Q: The target is ecotin from Microbulbifer: MARSLLPVLILCYALPLQAAEPLDAFPSEVEGKYRHVIELPKVVDESRFMVELVPGKNALADCNLRSFNAPLQRQVLPGWGYPYYVLADLKPAQGTSKVCGPDSESRRFIRVRGKGLILPYTSSQPLVVYLPEGVQLKYRVWRADKNLSDAQSK

The starting minibinder is: SSEEDKEELEELLEAVENGELTAAEGVITAFFNLILDGEVSEEKIDEYIKLLEEEFGIKISDKVKEKIKELLLKNSNGVIGNSKFQQLIKEAVQ

This is the structural model for those sequences.
Amino acid sequence: MARSLLPVLILCYALPLQAAEPLDAFPSEVEGKYRHVIELPKVVDESRFMVELVPGKNALADCNLRSFNAPLQRQVLPGWGYPYYVLADLKPAQGTSKVCGPDSESRRFIRVRGKGLILPYTSSQPLVVYLPEGVQLKYRVWRADKNLSDAQSK
Amino acid sequence: SSEEDKEELEELLEAVENGELTAAEGVITAFFNLILDGEVSEEKIDEYIKLLEEEFGIKISDKVKEKIKELLLKNSNGVIGNSKFQQLIKEAVQ
């Protein structure tokens, strides 16, 4: 006569707290500058690697070697502790003063030089860089030898 | 050379088996090394993927192989820091 009511085990799956993705903590702009991101993969022995940042823009240039100059400044997000980098405003490009022949002009990528553009390699967080409008971010990875070499004692 | 590639892949597989890398991280590192060695051509990519499948004991679908080739041939250096490429590999080795 008694119907045994089995207790309904309400399986409260704790929905995984959706942690904000690391990029969500970074604003889209800082000081009127635009966000660029490099997400380096995890590799064995990351201390053997460096990242060379090469900000720049395409511009019409003659035969002279030209570059912009601006330092890259490291900042830390308040409250989060994540680093990010901000490139200062570019001063006019500087270069050599060669006399160029006719038809020497072409569109070239004019790079930025300055302090702070070579960084340690890490995969533990995104590399977040804020650049002035119209500035592209290029980069390349440096890889050290696996083995150390002895120097000569002379 | 194909023998040097095999030795590098064996070292990566060892790191995966030791828990230093996940399988996906091992495959990503293999392509990272290919890019850094500067040997990115259609023929080399095809040969390297075959060797990777053999050494890791995995199978990559033809659709994914073609996407890998497309991405590497278009901009090999940019692929190193590109999350789309990394996500493609993570899905391929699940």
């Amino acid at each position: 006569m008694a119907r045994s009511l089995l207790p309904v085990l309400i399986l409260c799956y704790a929905l995984p707290l959706q942690a904000a993705e690391p990029l969500d903590a970074f604003p889209s702009e800082v000081e009127g500058k635009y966000r660029h991101v490099i997400e380096l993969p995890k590799v064995v022995d990351e201390s053997r690697f460096m990242v060379e940042l090469v900000p720049g823009k395409n511009a019409l240039a003659d035969c002279n070697l030209r570059s912009f100059n601006a330092p890259l400044q490291r900042q830390v997000l308040p409250g989060w502790g994540y680093p990010y980098y901000v490139l200062a405003d570019l001063k006019p490009a500087q270069g050599t003063s060669k006399v160029c022949g006719p038809d020497s002009e072409s569109r070239r990528f004019i790079r930025v030089r300055g302090k702070g553009l070579i960084l340690p390699y890490t995969s533990s967080q995104p590399l977040v860089v804020y650049l002035p409008e119209g500035v592209q971010l290029k980069y390349r990875v440096w890889r050290a030898d696996k083995n150390l070499s002895d120097a000569q004692s002379k | 050379s194909s023998e040097e590639d095999k030795e590098e892949l064996e070292e990566l597989l060892e790191a995966v088996e030791n828990g230093e890398l996940t399988a996906a991280e091992g495959v990503i590192t293999a392509f990272f090394n290919l890019i850094l060695d500067g040997e990115v051509s259609e023929e080399k990519i095809d040969e390297y993927i075959k060797l990777l499948e053999e050494e890791f004991g995995i199978k990559i679908s033809d659709k994914v192989k073609e996407k890998i080739k497309e991405l590497l041939l278009k901009n090999s250096n940019g692929v190193i820091g590109n999350s789309k490429f990394q996500q493609l590999i993570k899905e391929a080795v699940q």

A: Every structure and binding outcome here is a prediction, with no experiment behind it.

Q: The binder's E25, in helix 2, rests against the target's K42. With E25→Q, would you predict a stronger or weaker binder?

A: Weaker. The candidate has no reliable pose, so its contacts cannot be read. Glutamine keeps the shape but drops the charge, which suggests that an acid is useful beside this lysine.

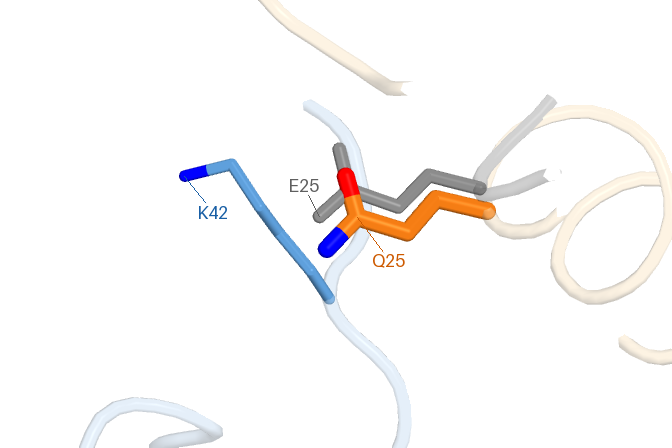
E25→Q near the target's K42, with the old side chain gray, the new one orange and target residues blue, as in all close-ups. Dashes in these pictures mark polar contacts in a single prediction; the discussion ignores those that don't recur across predictions.

Q: The binder's F32, also in helix 2, packs against the target's V43, F49, Y121 and V141. Is F32→I a predicted gain, loss or neutral change for binding?

A: A loss, and the complex cannot be modelled with confidence. A smaller, branched side chain probably cannot span this hydrophobic patch as a flat ring does.

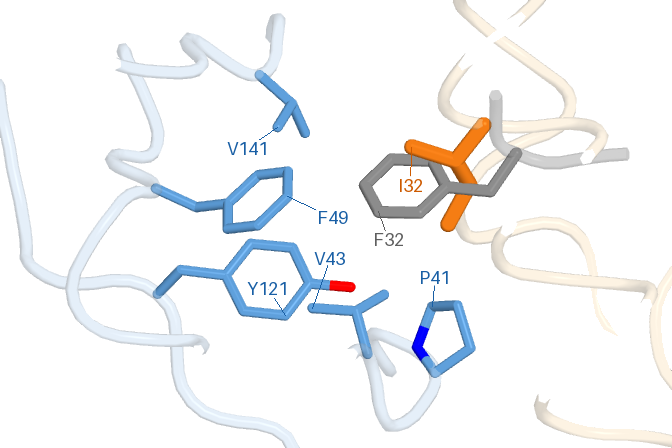
F32→I with the target's P41, V43, F49, Y121 and V141.

Q: T29, in the same binder helix, hydrogen-bonds to the backbone of the target's K42 and touches V43. Does T29→Q improve predicted binding?

A: Yes, greatly, and this candidate becomes the parent. Q29 lies against both V43 and V44 and hydrogen-bonds to the backbone of V44 instead. Its extra length seems to let it cover more of the target loop while still offering the main chain a polar partner.

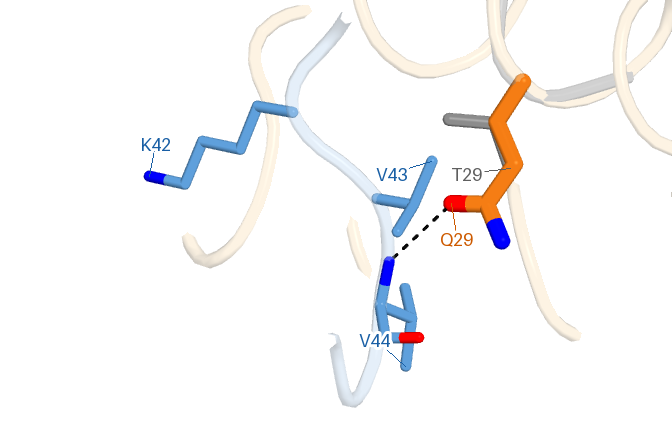
T29→Q with the target's K42, V43 and V44, the old binder overlaid on the new pose.

Q: The binder's K67, in helix 4, has no lasting contact with the target. In the model, does K67→E tighten or loosen the complex?

A: Neither; it is about the same, so the parent stays. E67 makes no lasting contact either, which probably explains why reversing the charge matters so little. Elsewhere, the binder's L21 picks up the target's V43, while F32 loses a contact the parent has with P41.

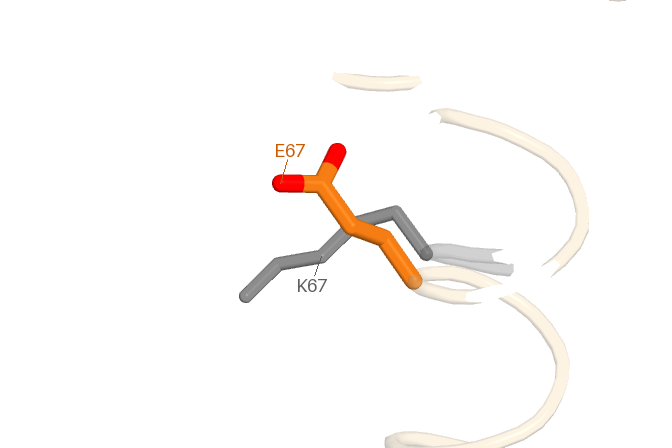
K67→E, with no target residue near enough to draw.

Q: E20, in a binder loop, leans on the target's V44, and its backbone hydrogen-bonds to K42. Going by the predictions, is E20→W one to keep or toss?

A: Toss; predicted binding is much worse, and no trustworthy pose emerges. The bulky indole may not fit at this edge of the interface, though losing the negative charge could also matter.

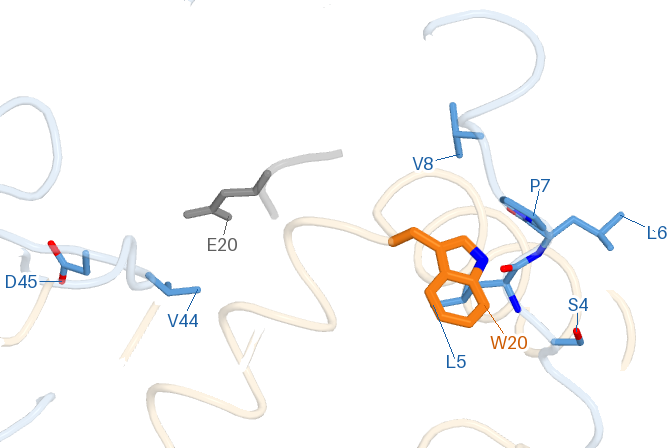
E20→W overlaid on the parent's pose, with target residues including S4 to V8, V44 and D45.

Q: The binder's I28, in helix 2, packs against the target's P41. Do the predictions say to avoid I28→E?

A: No, it boosts predicted binding and joins Q29 in the new parent. E28 still lies against P41. Yet the binder's F32 loses the target's F49, and its G81 and Q86 lose hydrogen bonds to the backbone of the target's E39, so the contacts do not explain the gain. Possibly glutamate's methylenes cover the proline while its charge suits the neighbouring K42.

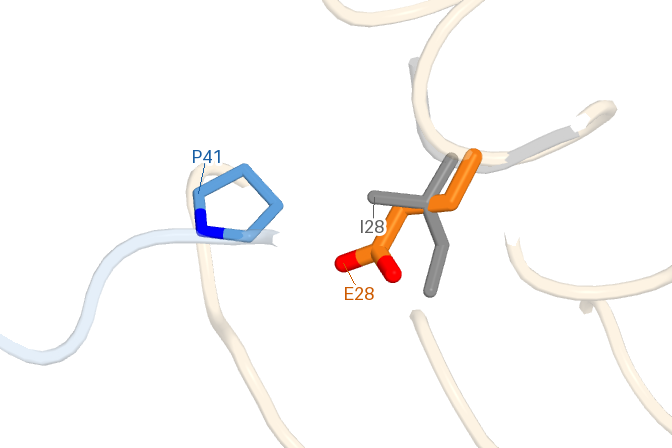
I28→E beside the target's P41.

Q: In this parent, the binder's E25 still rests on the target's K42. Would E25→S make a stronger or weaker binder in the model?

A: Much weaker. S25 has no stable contact with the target. The binder's F32 regains F49 and the backbone of its I80 hydrogen-bonds to the target's Y139, without making up the difference. Serine presumably lacks both the reach and the charge to engage the lysine.

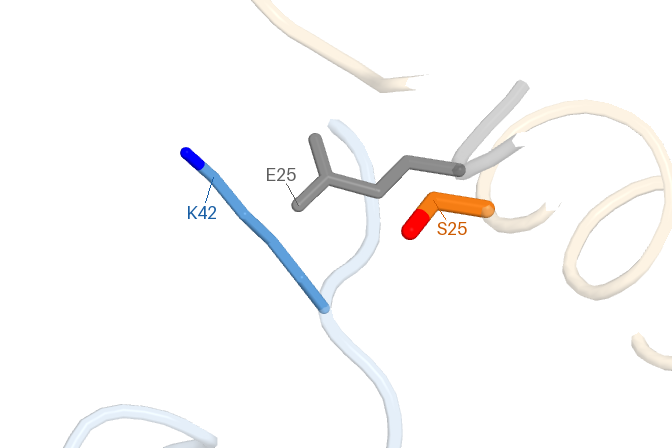
E25→S near the target's K42.

Q: The binder's L36, in helix 2, packs against V141 and R143 on a target strand. How would you label L36→Q for predicted binding: gain, loss or neutral?

A: A large loss. Q36 still touches R143 and forms a hydrogen bond to the backbone of V141, while the binder's F32 trades P41 for F49. The new bond apparently cannot repay the loss of leucine's nonpolar packing and the cost of taking an amide out of water.

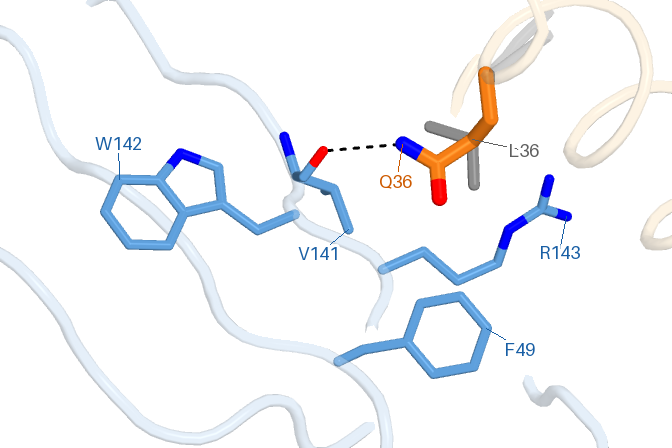
L36→Q with the target's F49, V141, W142 and R143.

Q: I80, in a binder loop, sits against the target's P41. Is I80→M predicted to improve binding?

A: No, it makes it worse. M80 packs on the target's Y139 instead, and the binder's E25 loses touch with K42. Compact, branched isoleucine may hold the proline in a way that flexible methionine does not.

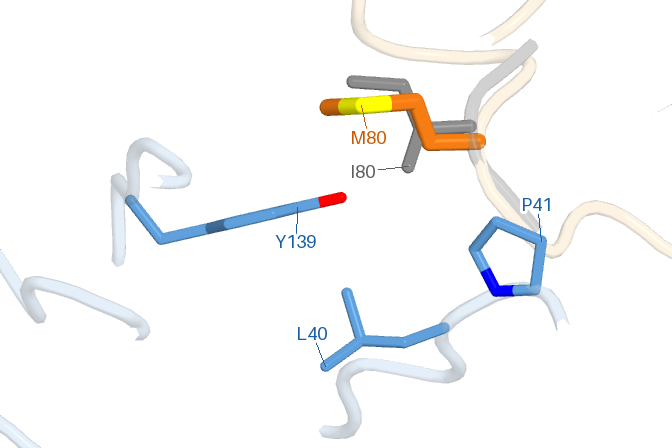
I80→M with the target's L40, P41 and Y139.

Q: The binder's F32 now contacts the target's P41, V43, Y121 and V141. Does F32→Y tighten or loosen the modelled complex?

A: It loosens it considerably. Y32 touches the same residues, so the contacts alone give no reason. A plausible one is that the added hydroxyl crowds a largely nonpolar site or is buried without a good partner.

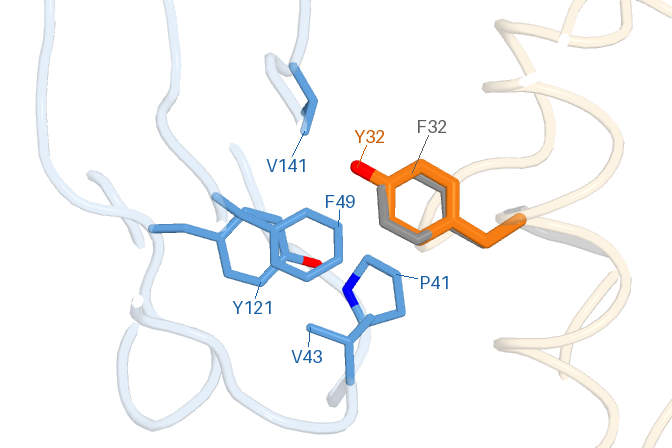
F32→Y among the target's P41, V43, F49, Y121 and V141.

Q: What about E25→A, at the binder glutamate that lies against the target's K42: keep or toss, on predicted binding?

A: Toss; it falls sharply. A25 makes no persistent contact, though the backbone of the binder's I80 gains a hydrogen bond to the target's Y139. Alanine favors helices, so poor helix formation is an unlikely cause. Together with glutamine and serine, it points to a need for negative charge, and probably length too.

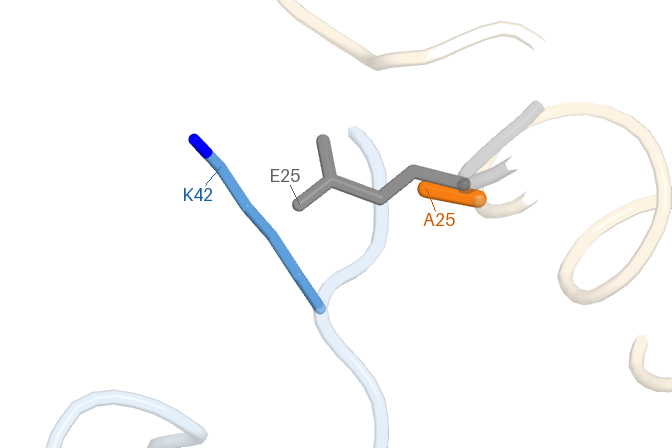
E25→A near the target's K42.

Q: The binder's D37, in helix 2, forms a salt bridge with the target's R143. Should D37→E be avoided, according to the model?

A: Yes, predicted binding drops. E37 only grazes R143, and the salt bridge is gone. The charge is the same, so the extra methylene probably carries the carboxylate out of position.

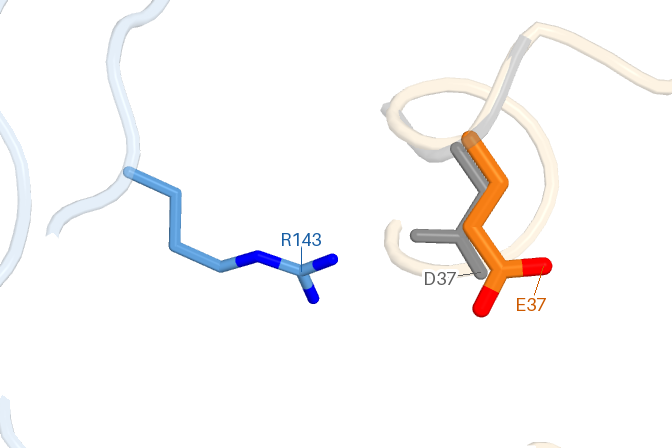
D37→E beside the target's R143.

Q: Take the binder's F32 again, set against the target's P41, V43, Y121 and V141. Would you expect F32→L to bind more strongly or more weakly?

A: Far more weakly, in the prediction. L32 merely brushes V43, F49 and Y121. The binder's I80 adds packing on V141 and a hydrogen bond from its backbone to Y139, but these do not compensate. As with isoleucine, being hydrophobic seems insufficient without the ring's breadth.

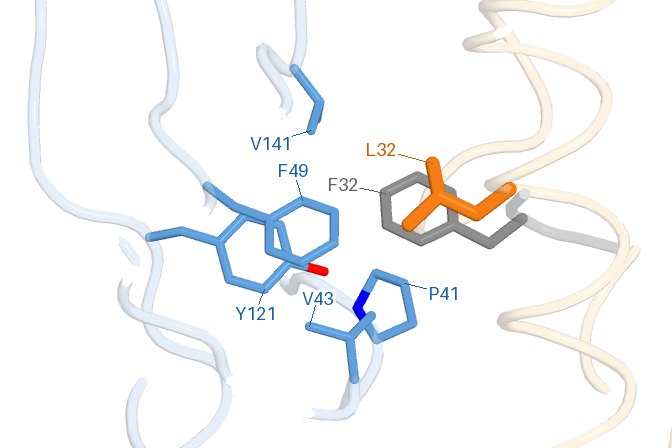
F32→L with the target's P41, V43, F49, Y121 and V141.

Q: The binder's L36 lies across the target's V141 and R143. Is L36→Y a computed gain, a loss or neutral for binding?

A: A large loss, with no dependable pose to inspect. Tyrosine may be too bulky here. Taken with the glutamine result, this suggests a site that suits a medium-sized, nonpolar side chain.

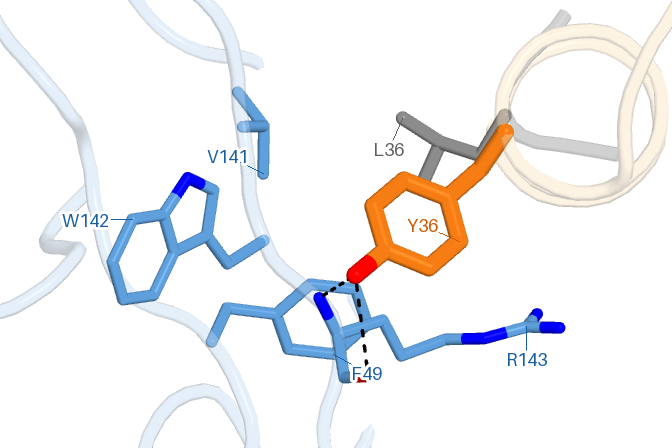
L36→Y with the target's F49, V141, W142 and R143.

Q: E8, in the binder's helix 1, makes only glancing contact with the target's K146. Does E8→R improve binding in the model?

A: No, predicted binding worsens. R8 lies against the target's R143, bringing two positive charges together. The binder's E11 shifts its salt bridge from the target's K146 to R48, though it still touches K146, and E25 loses K42. Repulsion along this basic stretch of the target is a likely cause.

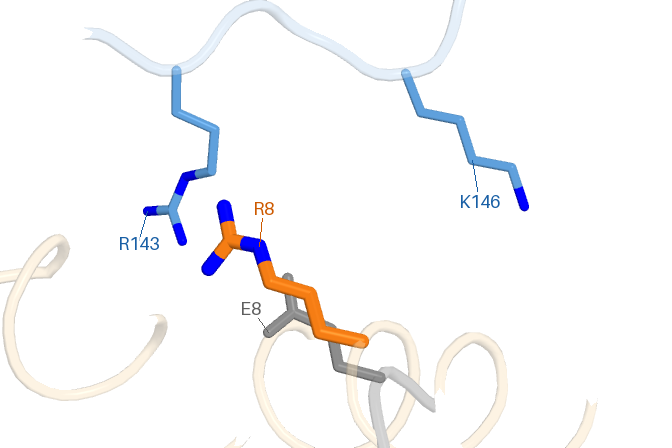
E8→R with the target's R143 and K146.

Q: The binder's E28 rests on the target's P41. Is the computed complex tighter or looser with E28→N?

A: Much looser. N28 hardly reaches P41. The binder's F32 and I80 also lose that proline and L36 loses V141, while F32 gains F49 and the I80 backbone bonds to Y139. Both isoleucine and glutamate pack on P41, so asparagine may offer too little nonpolar surface, besides giving up the charge.

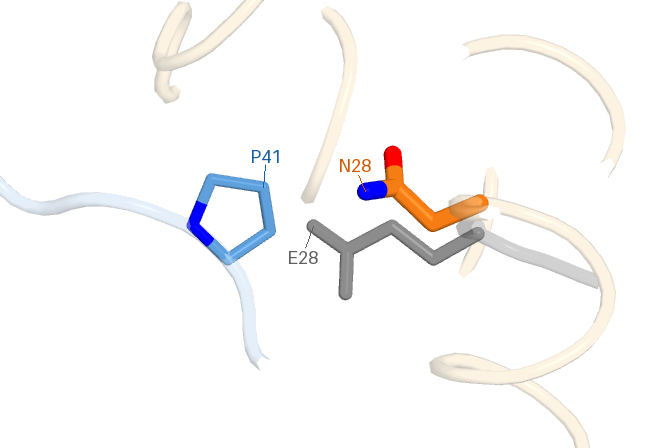
E28→N beside the target's P41.

Q: The binder's Q29 covers the target's V43 and V44 and hydrogen-bonds to the V44 backbone. Do the predictions say keep or toss for Q29→F?

A: Toss; predicted binding is far worse. F29 touches V43, V44 and also F49, but cannot make the hydrogen bond. The binder's E20 loses its backbone bond to K42, although E25 gains a salt bridge to that lysine. Bonding to the target's main chain appears to be worth more here than added hydrophobic surface.

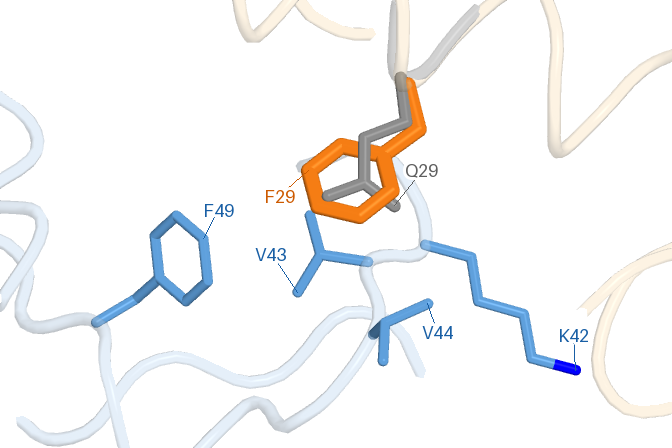
Q29→F with the target's K42, V43, V44 and F49.

Q: A15, in the binder's helix 1, just skims the target's V44. Is A15→R a substitution to avoid, on the predictions?

A: Yes, computed binding drops steeply, and the pose is too uncertain to interpret. There may be no room for so long a side chain, and its positive charge may be unwelcome too.

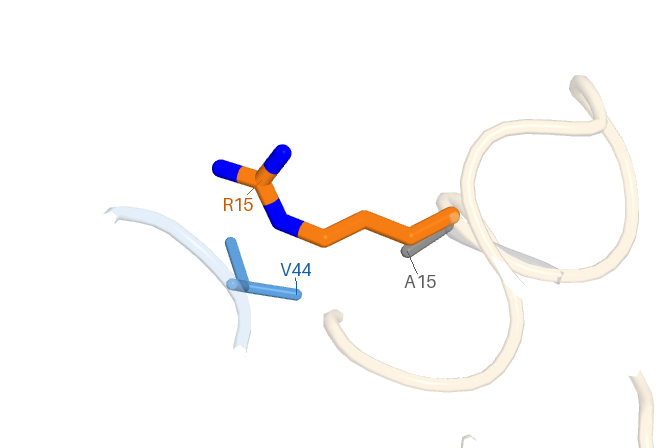
A15→R overlaid on the parent's pose, near the target's V44.

Q: Which design comes out best overall?

A: The parent carrying T29→Q and I28→E, which has a confidently modelled interface and is predicted to bind far better than the start: SSEEDKEELEELLEAVENGELTAAEGVEQAFFNLILDGEVSEEKIDEYIKLLEEEFGIKISDKVKEKIKELLLKNSNGVIGNSKFQQLIKEAVQ

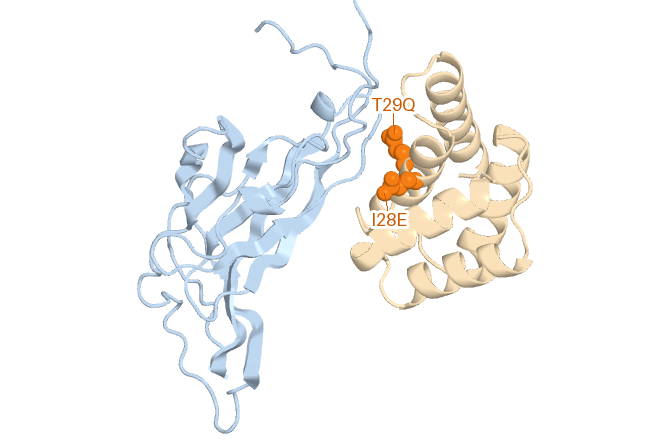
The final complex, with the target pale blue, the binder pale orange and the side chains that differ from the start as orange spheres.

Q: What does this target want from a binder?

A: The predictions favor an interface carried by the binder's helix 2. Position 32 does best as phenylalanine, spanning the target's P41, V43, Y121 and V141, and position 36 as leucine, against V141 and R143. Position 29 favors glutamine, which both packs on the V43–V44 loop and bonds to its backbone. Glutamate at 28 and isoleucine in the loop at 80 cover P41.

Around this core, the models favor acids facing the target's basic residues: glutamate at 25 by K42, and the shorter aspartate at 37 for R143. The binder's E11 also pairs with K146, N33 hydrogen-bonds to R143, and L21 packs on K42 and V44, though none of these is varied.

The predictions argue against arginine at 8 or 15, large aromatics at 20, 29 or 36, an aliphatic side chain or added hydroxyl at 32, neutral replacements at 25, asparagine at 28, glutamine at 36 and methionine at 80. A new contact alone is no sign of progress, since several candidates gain one and are still predicted to bind worse.